Q: What is the starting design, and how does it sit on its target?

Target, a Bacteroidota RNA polymerase sigma-70 factor: MSDFNTIFRRYHQPLVLYAYKFVANEDVSLDLVQDVFALIWEKQKLGLDEEHLKAYLFRSTRNACLNYLKHQKVIQKHKQLTSLVNMEIRHFESGEKSLIEKESLAKIHQAIHSLSAIHREVIELSRFEGLKNKEIAERLNIPVRTVETRLFRALTSLKEELSEKLLHILLHICQLKK

Starting 70-residue minibinder: MKSKKLKLLESALEYAKENRGYDSPDWLRLVRRMLKRVFGDDSETEEEIDSPDDIEGFIELIEKLIKELK

Here is the predicted structure of the unmutated complex.
Amino acid sequence: MSDFNTIFRRYHQPLVLYAYKFVANEDVSLDLVQDVFALIWEKQKLGLDEEHLKAYLFRSTRNACLNYLKHQKVIQKHKQLTSLVNMEIRHFESGEKSLIEKESLAKIHQAIHSLSAIHREVIELSRFEGLKNKEIAERLNIPVRTVETRLFRALTSLKEELSEKLLHILLHICQLKK
Amino acid sequence: MKSKKLKLLESALEYAKENRGYDSPDWLRLVRRMLKRVFGDDSETEEEIDSPDDIEGFIELIEKLIKELK
């Protein structure tokens, strides 16, 4: 029983330093490690011997860090996509094709921004990350059926707002930096 | 038969009482995080969990929460 407090005092700072090697952010490192300890308490994992508990603590911390970094890459890719679409719009605004292509890019930009957050999220994971529906469901902690429904509605919304040609342009832009 | 929440709170109370005299900011942060995992769905309760700033304040809060579950 006093083992929890002993384990916390012994391993807390080493785990924070370990997490820092992955995430290079003191506040994030602290939060991730605190989550690991709170989970051990909630799950009552203290029945393990210290060697197994130490291994569990470091493995759980590593997994938490890697999951955090995975989410960060998704956010950066989304921002990168929006930036790429905006750059294509500005490029056509300055260029010779601009009048006809300008209206097309504006419609694409408007369609992307009119998607609800939940529909945009699944489209991005499916098309940009290349994740299968099961992987998206795991990532977002939702049923696979919910992922399927959201993808269907997201594509339906895009098809209603965009011509087939414009939809292909959007999807090509999304895949430029595979 | 005790609820899972009651068992977790009794465990947290034991841990907190064992830490009297060890007012570590990291440990206080952990206690707050532990309580939010169990009770964090209610904004009024979440504000109560954010209120204590020392170990004795958390002990009082945990004892109150245990009493409310009984």

A: Structures and effects on binding alike are computed, not measured. The binder's first helix lies against target F4, N5, R9 and W41. Its second covers target F8, F37 and A38 and forms salt bridges with target D31, D35 and E42.

Q: Binder Y22, in the loop between those helices, rests against target R9. What does Y22→D do?

A: Predicted affinity is lower, and no reliable pose emerges. Aspartate may be too short to replace the ring's contact.

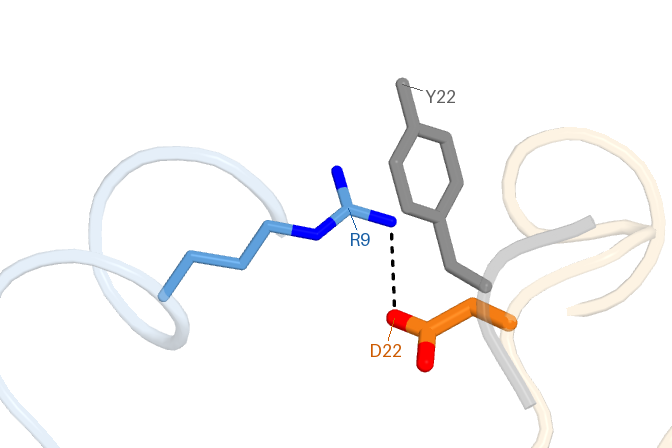
Y22→D beside target R9, with the old side chain gray, the new one orange and target residues blue. Throughout, dashed lines are the polar contacts of just the one model drawn; the text goes by what most predictions agree on, which may be fewer bonds.

Q: In the second helix, binder R33 pairs with target D31 and D35, and binder R37 with target E42. What about R33→N/R37→Q?

A: The variant ranks far lower, with no dependable pose. Losing both positive charges beside acidic residues is the likely cause, though their shares cannot be separated.

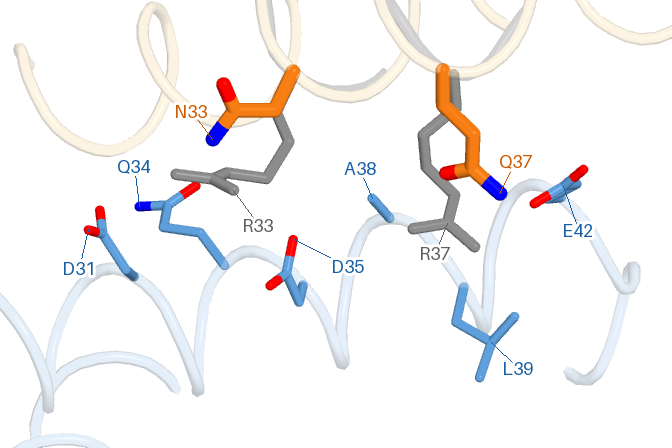
R33→N/R37→Q laid onto the earlier pose, with target D31, D35 and E42.

Q: Binder Y15 touches target F4, N5 and W41, while binder L30 sits among target F4, F8, Q34, F37 and A38. How does Y15→F/L30→F fare?

A: Predicted binding is stronger, and this becomes the incumbent, the best design so far. Binder F15 lies against target F4, N5 and F8, and F30 keeps the leucine's neighbors. Phenylalanines may fill this aromatic patch better, but neither mutation can be credited alone.

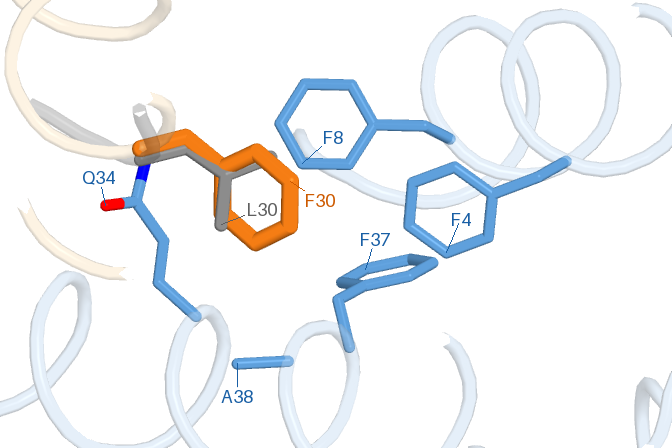
L30→F among target F4, F8 and F37, with the old binder laid onto the new pose.

Q: Binder D26 now touches target H12 and L30, and its backbone hydrogen-bonds to target Q34. And D26→I?

A: It is predicted to be beneficial and joins the incumbent. Isoleucine keeps the backbone bond and meets target F8 and H12. A nonpolar side chain probably suits the edge of the aromatic patch better than a carboxylate, which is costly to take out of water.

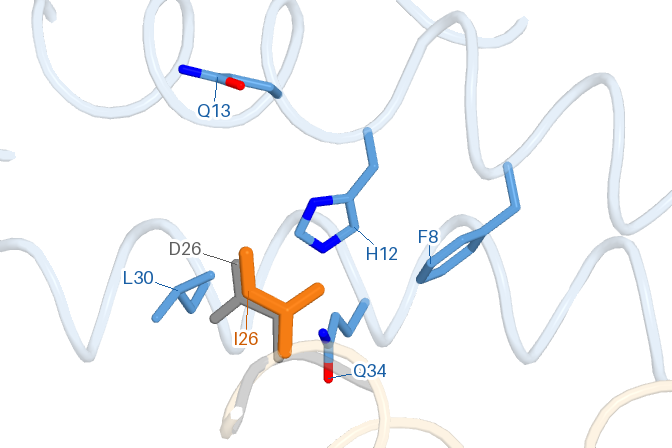
D26→I near target F8, H12 and Q34.

Q: Binder N19, in the first helix, hydrogen-bonds to target N5 and R9. What follows from N19→D?

A: Predicted affinity is much lower. Aspartate forms a salt bridge with target R9 but loses the bond to N5. The amide, which both donates and accepts hydrogen bonds, seems better suited to this pair.

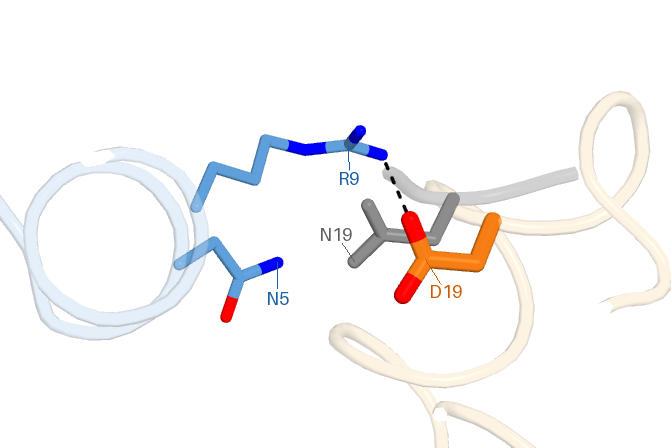
N19→D with target N5 and R9.

Q: Binder K4 only grazes target E42, whereas binder R29 pairs with target D27 and D31 and touches target L30. What of K4→W/R29→H?

A: Predicted binding is far weaker, and the pose is uncertain. Histidine, shorter and mostly neutral, probably cannot keep those salt bridges, although the tryptophan may also contribute.

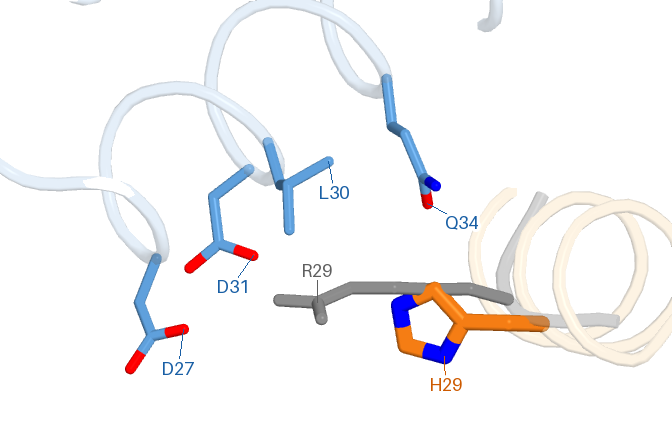
R29→H near target D27, L30 and D31.

Q: Back at binder N19, between target N5 and R9, how does N19→E compare?

A: It ranks lower than the incumbent. Glutamate hydrogen-bonds to target N5 and pairs with R9, so the contacts alone do not explain the loss. This site may simply favor a neutral group.

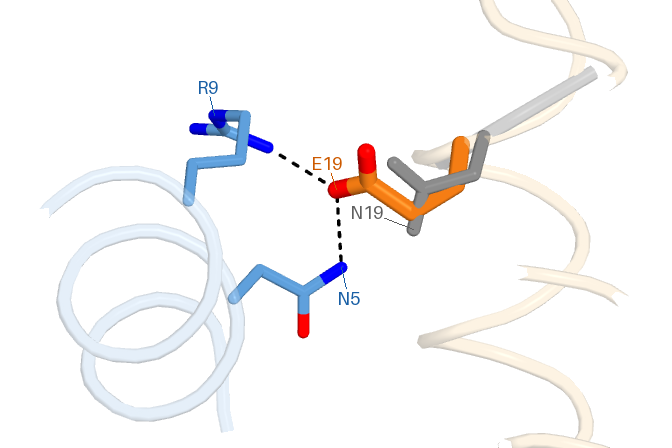
N19→E with target N5 and R9.

Q: Binder A12 and M34, one on each helix, both lean on target W41. What happens with A12→G/M34→Q?

A: The pair is predicted to be strongly deleterious. Glycine hardly reaches target W41, while glutamine touches target A38 and W41 and hydrogen-bonds to E42. Binder F15 also loses contact with target N5 and F8. Poorer nonpolar cover of the tryptophan, or a helix loosened by glycine, could be responsible.

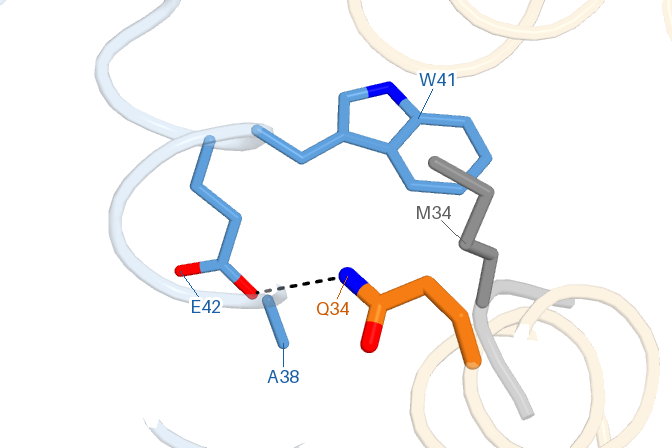
M34→Q near target A38, W41 and E42, with the old binder laid onto the new pose.

Q: Binder F30 occupies the aromatic patch, and binder R37 touches target A38 and L39 while pairing with E42. How about F30→I/R37→E?

A: It ranks far lower and yields no trustworthy pose. Isoleucine may underfill the patch, and glutamate could repel target E42. Either or both may matter.

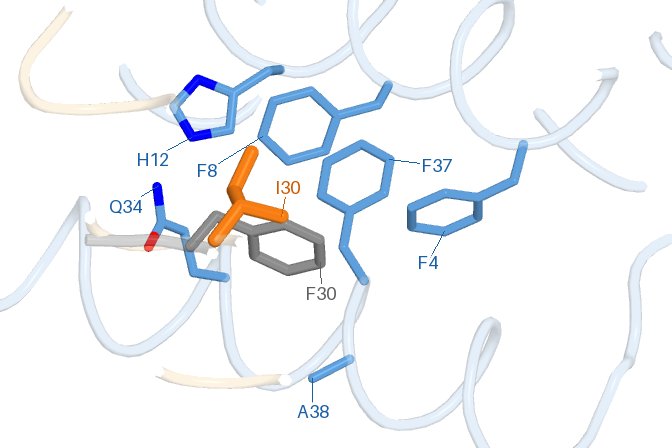
F30→I laid onto the earlier pose, among target F4, F8 and F37.

Q: Binder R33 bridges target D31 and D35 and lies against Q34 and A38. What does R33→K give?

A: Predicted affinity is higher, so the incumbent takes the lysine. It keeps both salt bridges and touches target D31 and Q34. The slimmer side chain may fit more easily, though the contacts offer no clear reason for the gain.

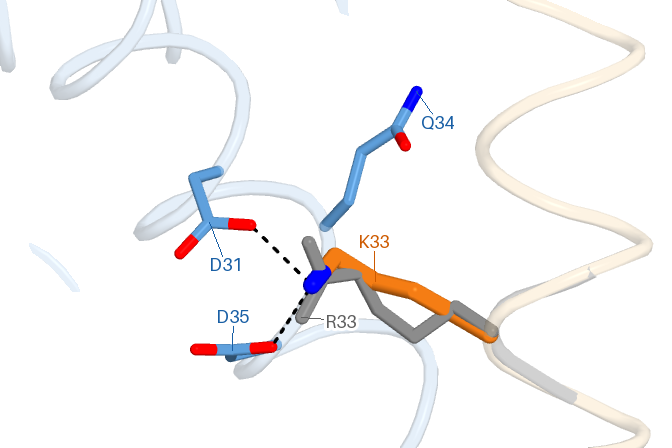
R33→K with target D31, Q34 and D35, the old binder laid onto the new pose.

Q: With binder K33 now pairing with target D31 and D35, what about K33→N?

A: Predicted binding is much weaker, without a reliable pose. This single mutation suggests that the position needs a long, positive side chain, and that asparagine here could account for the earlier R33→N/R37→Q result.

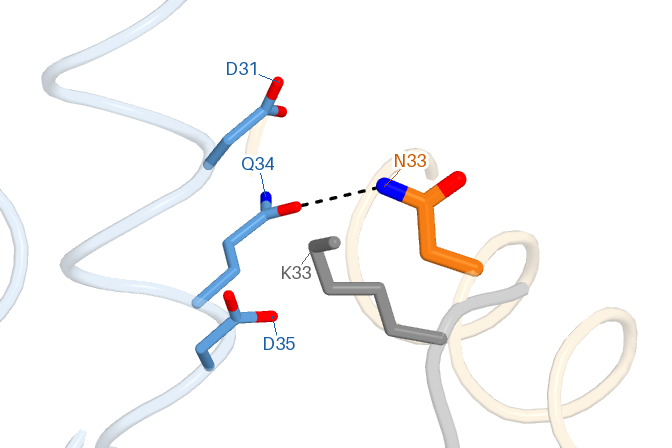
K33→N near target D31, Q34 and D35.

Q: Binder E18, in the first helix, touches target M1, S2 and N5 and hydrogen-bonds to S2. And E18→G?

A: The mutation is predicted to be deleterious. Glycine makes only a backbone hydrogen bond to target R9. Losing the hold on the target's N-terminus probably matters, and glycine may also weaken the helix.

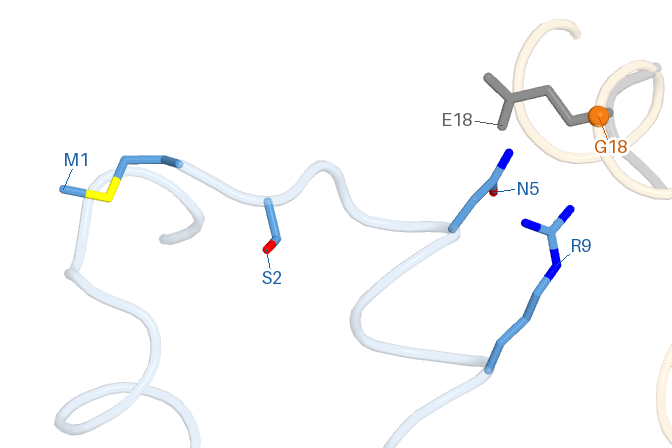
E18→G near target M1, S2, N5 and R9.

Q: Binder F30 is surrounded by target F4, F8, Q34, F37 and A38. What is the effect of F30→Y?

A: Predicted affinity is far lower, and no convincing pose is found. The patch presumably lacks room, or a polar partner, for the added hydroxyl.

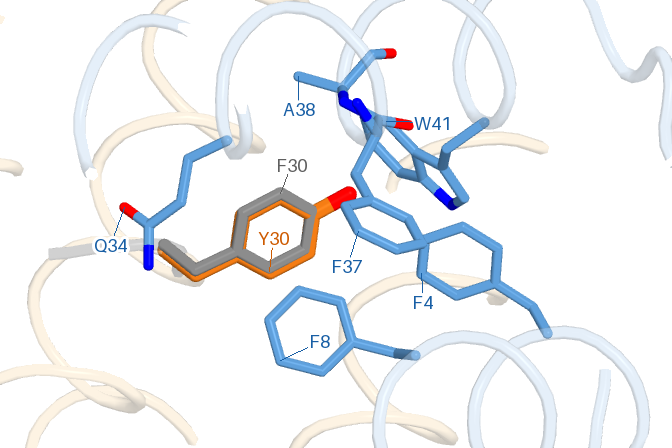
F30→Y among target F4, F8, F37 and A38.

Q: Binder Y22 still rests on target R9. How does Y22→E do?

A: It is predicted to be neutral, and the incumbent stays. Glutamate forms a salt bridge with target R9, plausibly making up for the lost ring. It reaches farther than aspartate, although that mutation was made in the starting design.

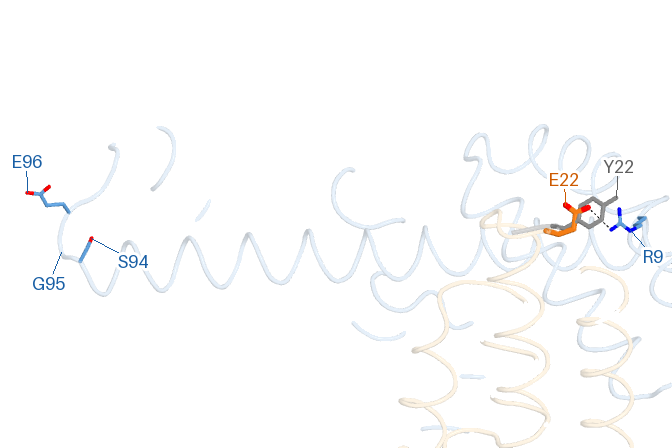
Y22→E near target R9, S94, G95 and E96.

Q: Binder N19 still bonds to target N5 and R9. What does N19→D do now that the binder carries K33?

A: It ranks lower. Aspartate scarcely contacts target R9, and neighboring binder E18 loses its bonds to target S2. This again suggests a preference for the neutral amide.

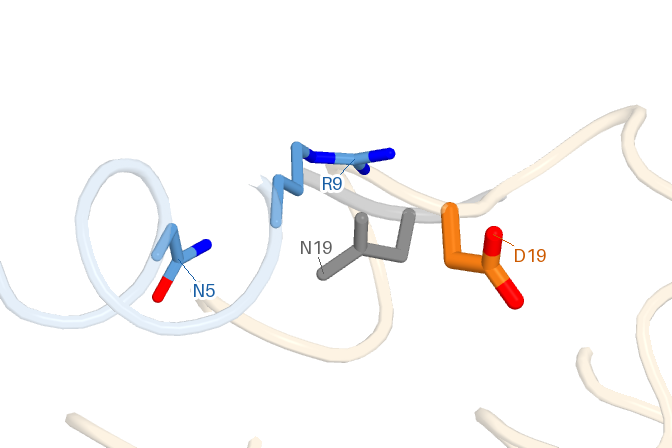
N19→D in the K33 design, with target N5 and R9.

Q: Which design comes out best overall?

A: The one carrying Y15→F/D26→I/L30→F/R33→K. It ranks far higher than the start, and its interface is modelled with confidence.

Its sequence: MKSKKLKLLESALEFAKENRGYDSPIWLRFVRKMLKRVFGDDSETEEEIDSPDDIEGFIELIEKLIKELK

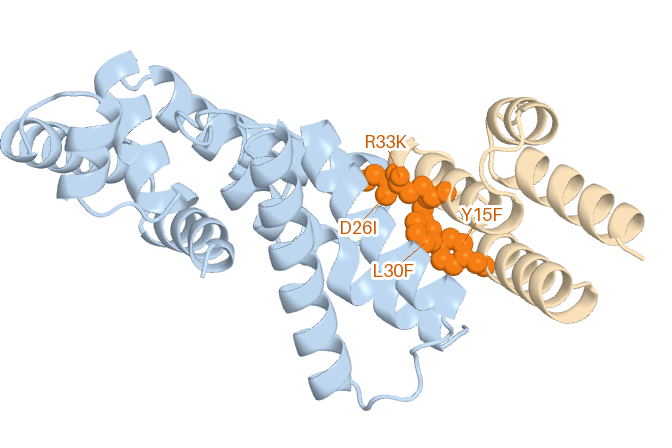
The final complex, target pale blue and binder pale orange, with side chains that differ from the start as orange spheres.

Q: What does this target want from a binder?

A: The predictions favor nonpolar side chains at the aromatic patch around target F4, F8 and F37: binder F15 and F30, supported as a pair, and I26 nearby. They favor positive charges facing the target's acidic residues, most clearly lysine at binder 33. Binder R29, R37 and the cover that A12 and M34 give target W41 also look worth keeping, though they were changed only in double mutations.

Toward the target's N-terminal end, the predictions favor binder E18 and a neutral N19, with tyrosine or glutamate at 22. On the binder they disfavor tyrosine at 30, asparagine at 33, glycine at 18, aspartate at 22, and either acid at 19, even when it gains a salt bridge.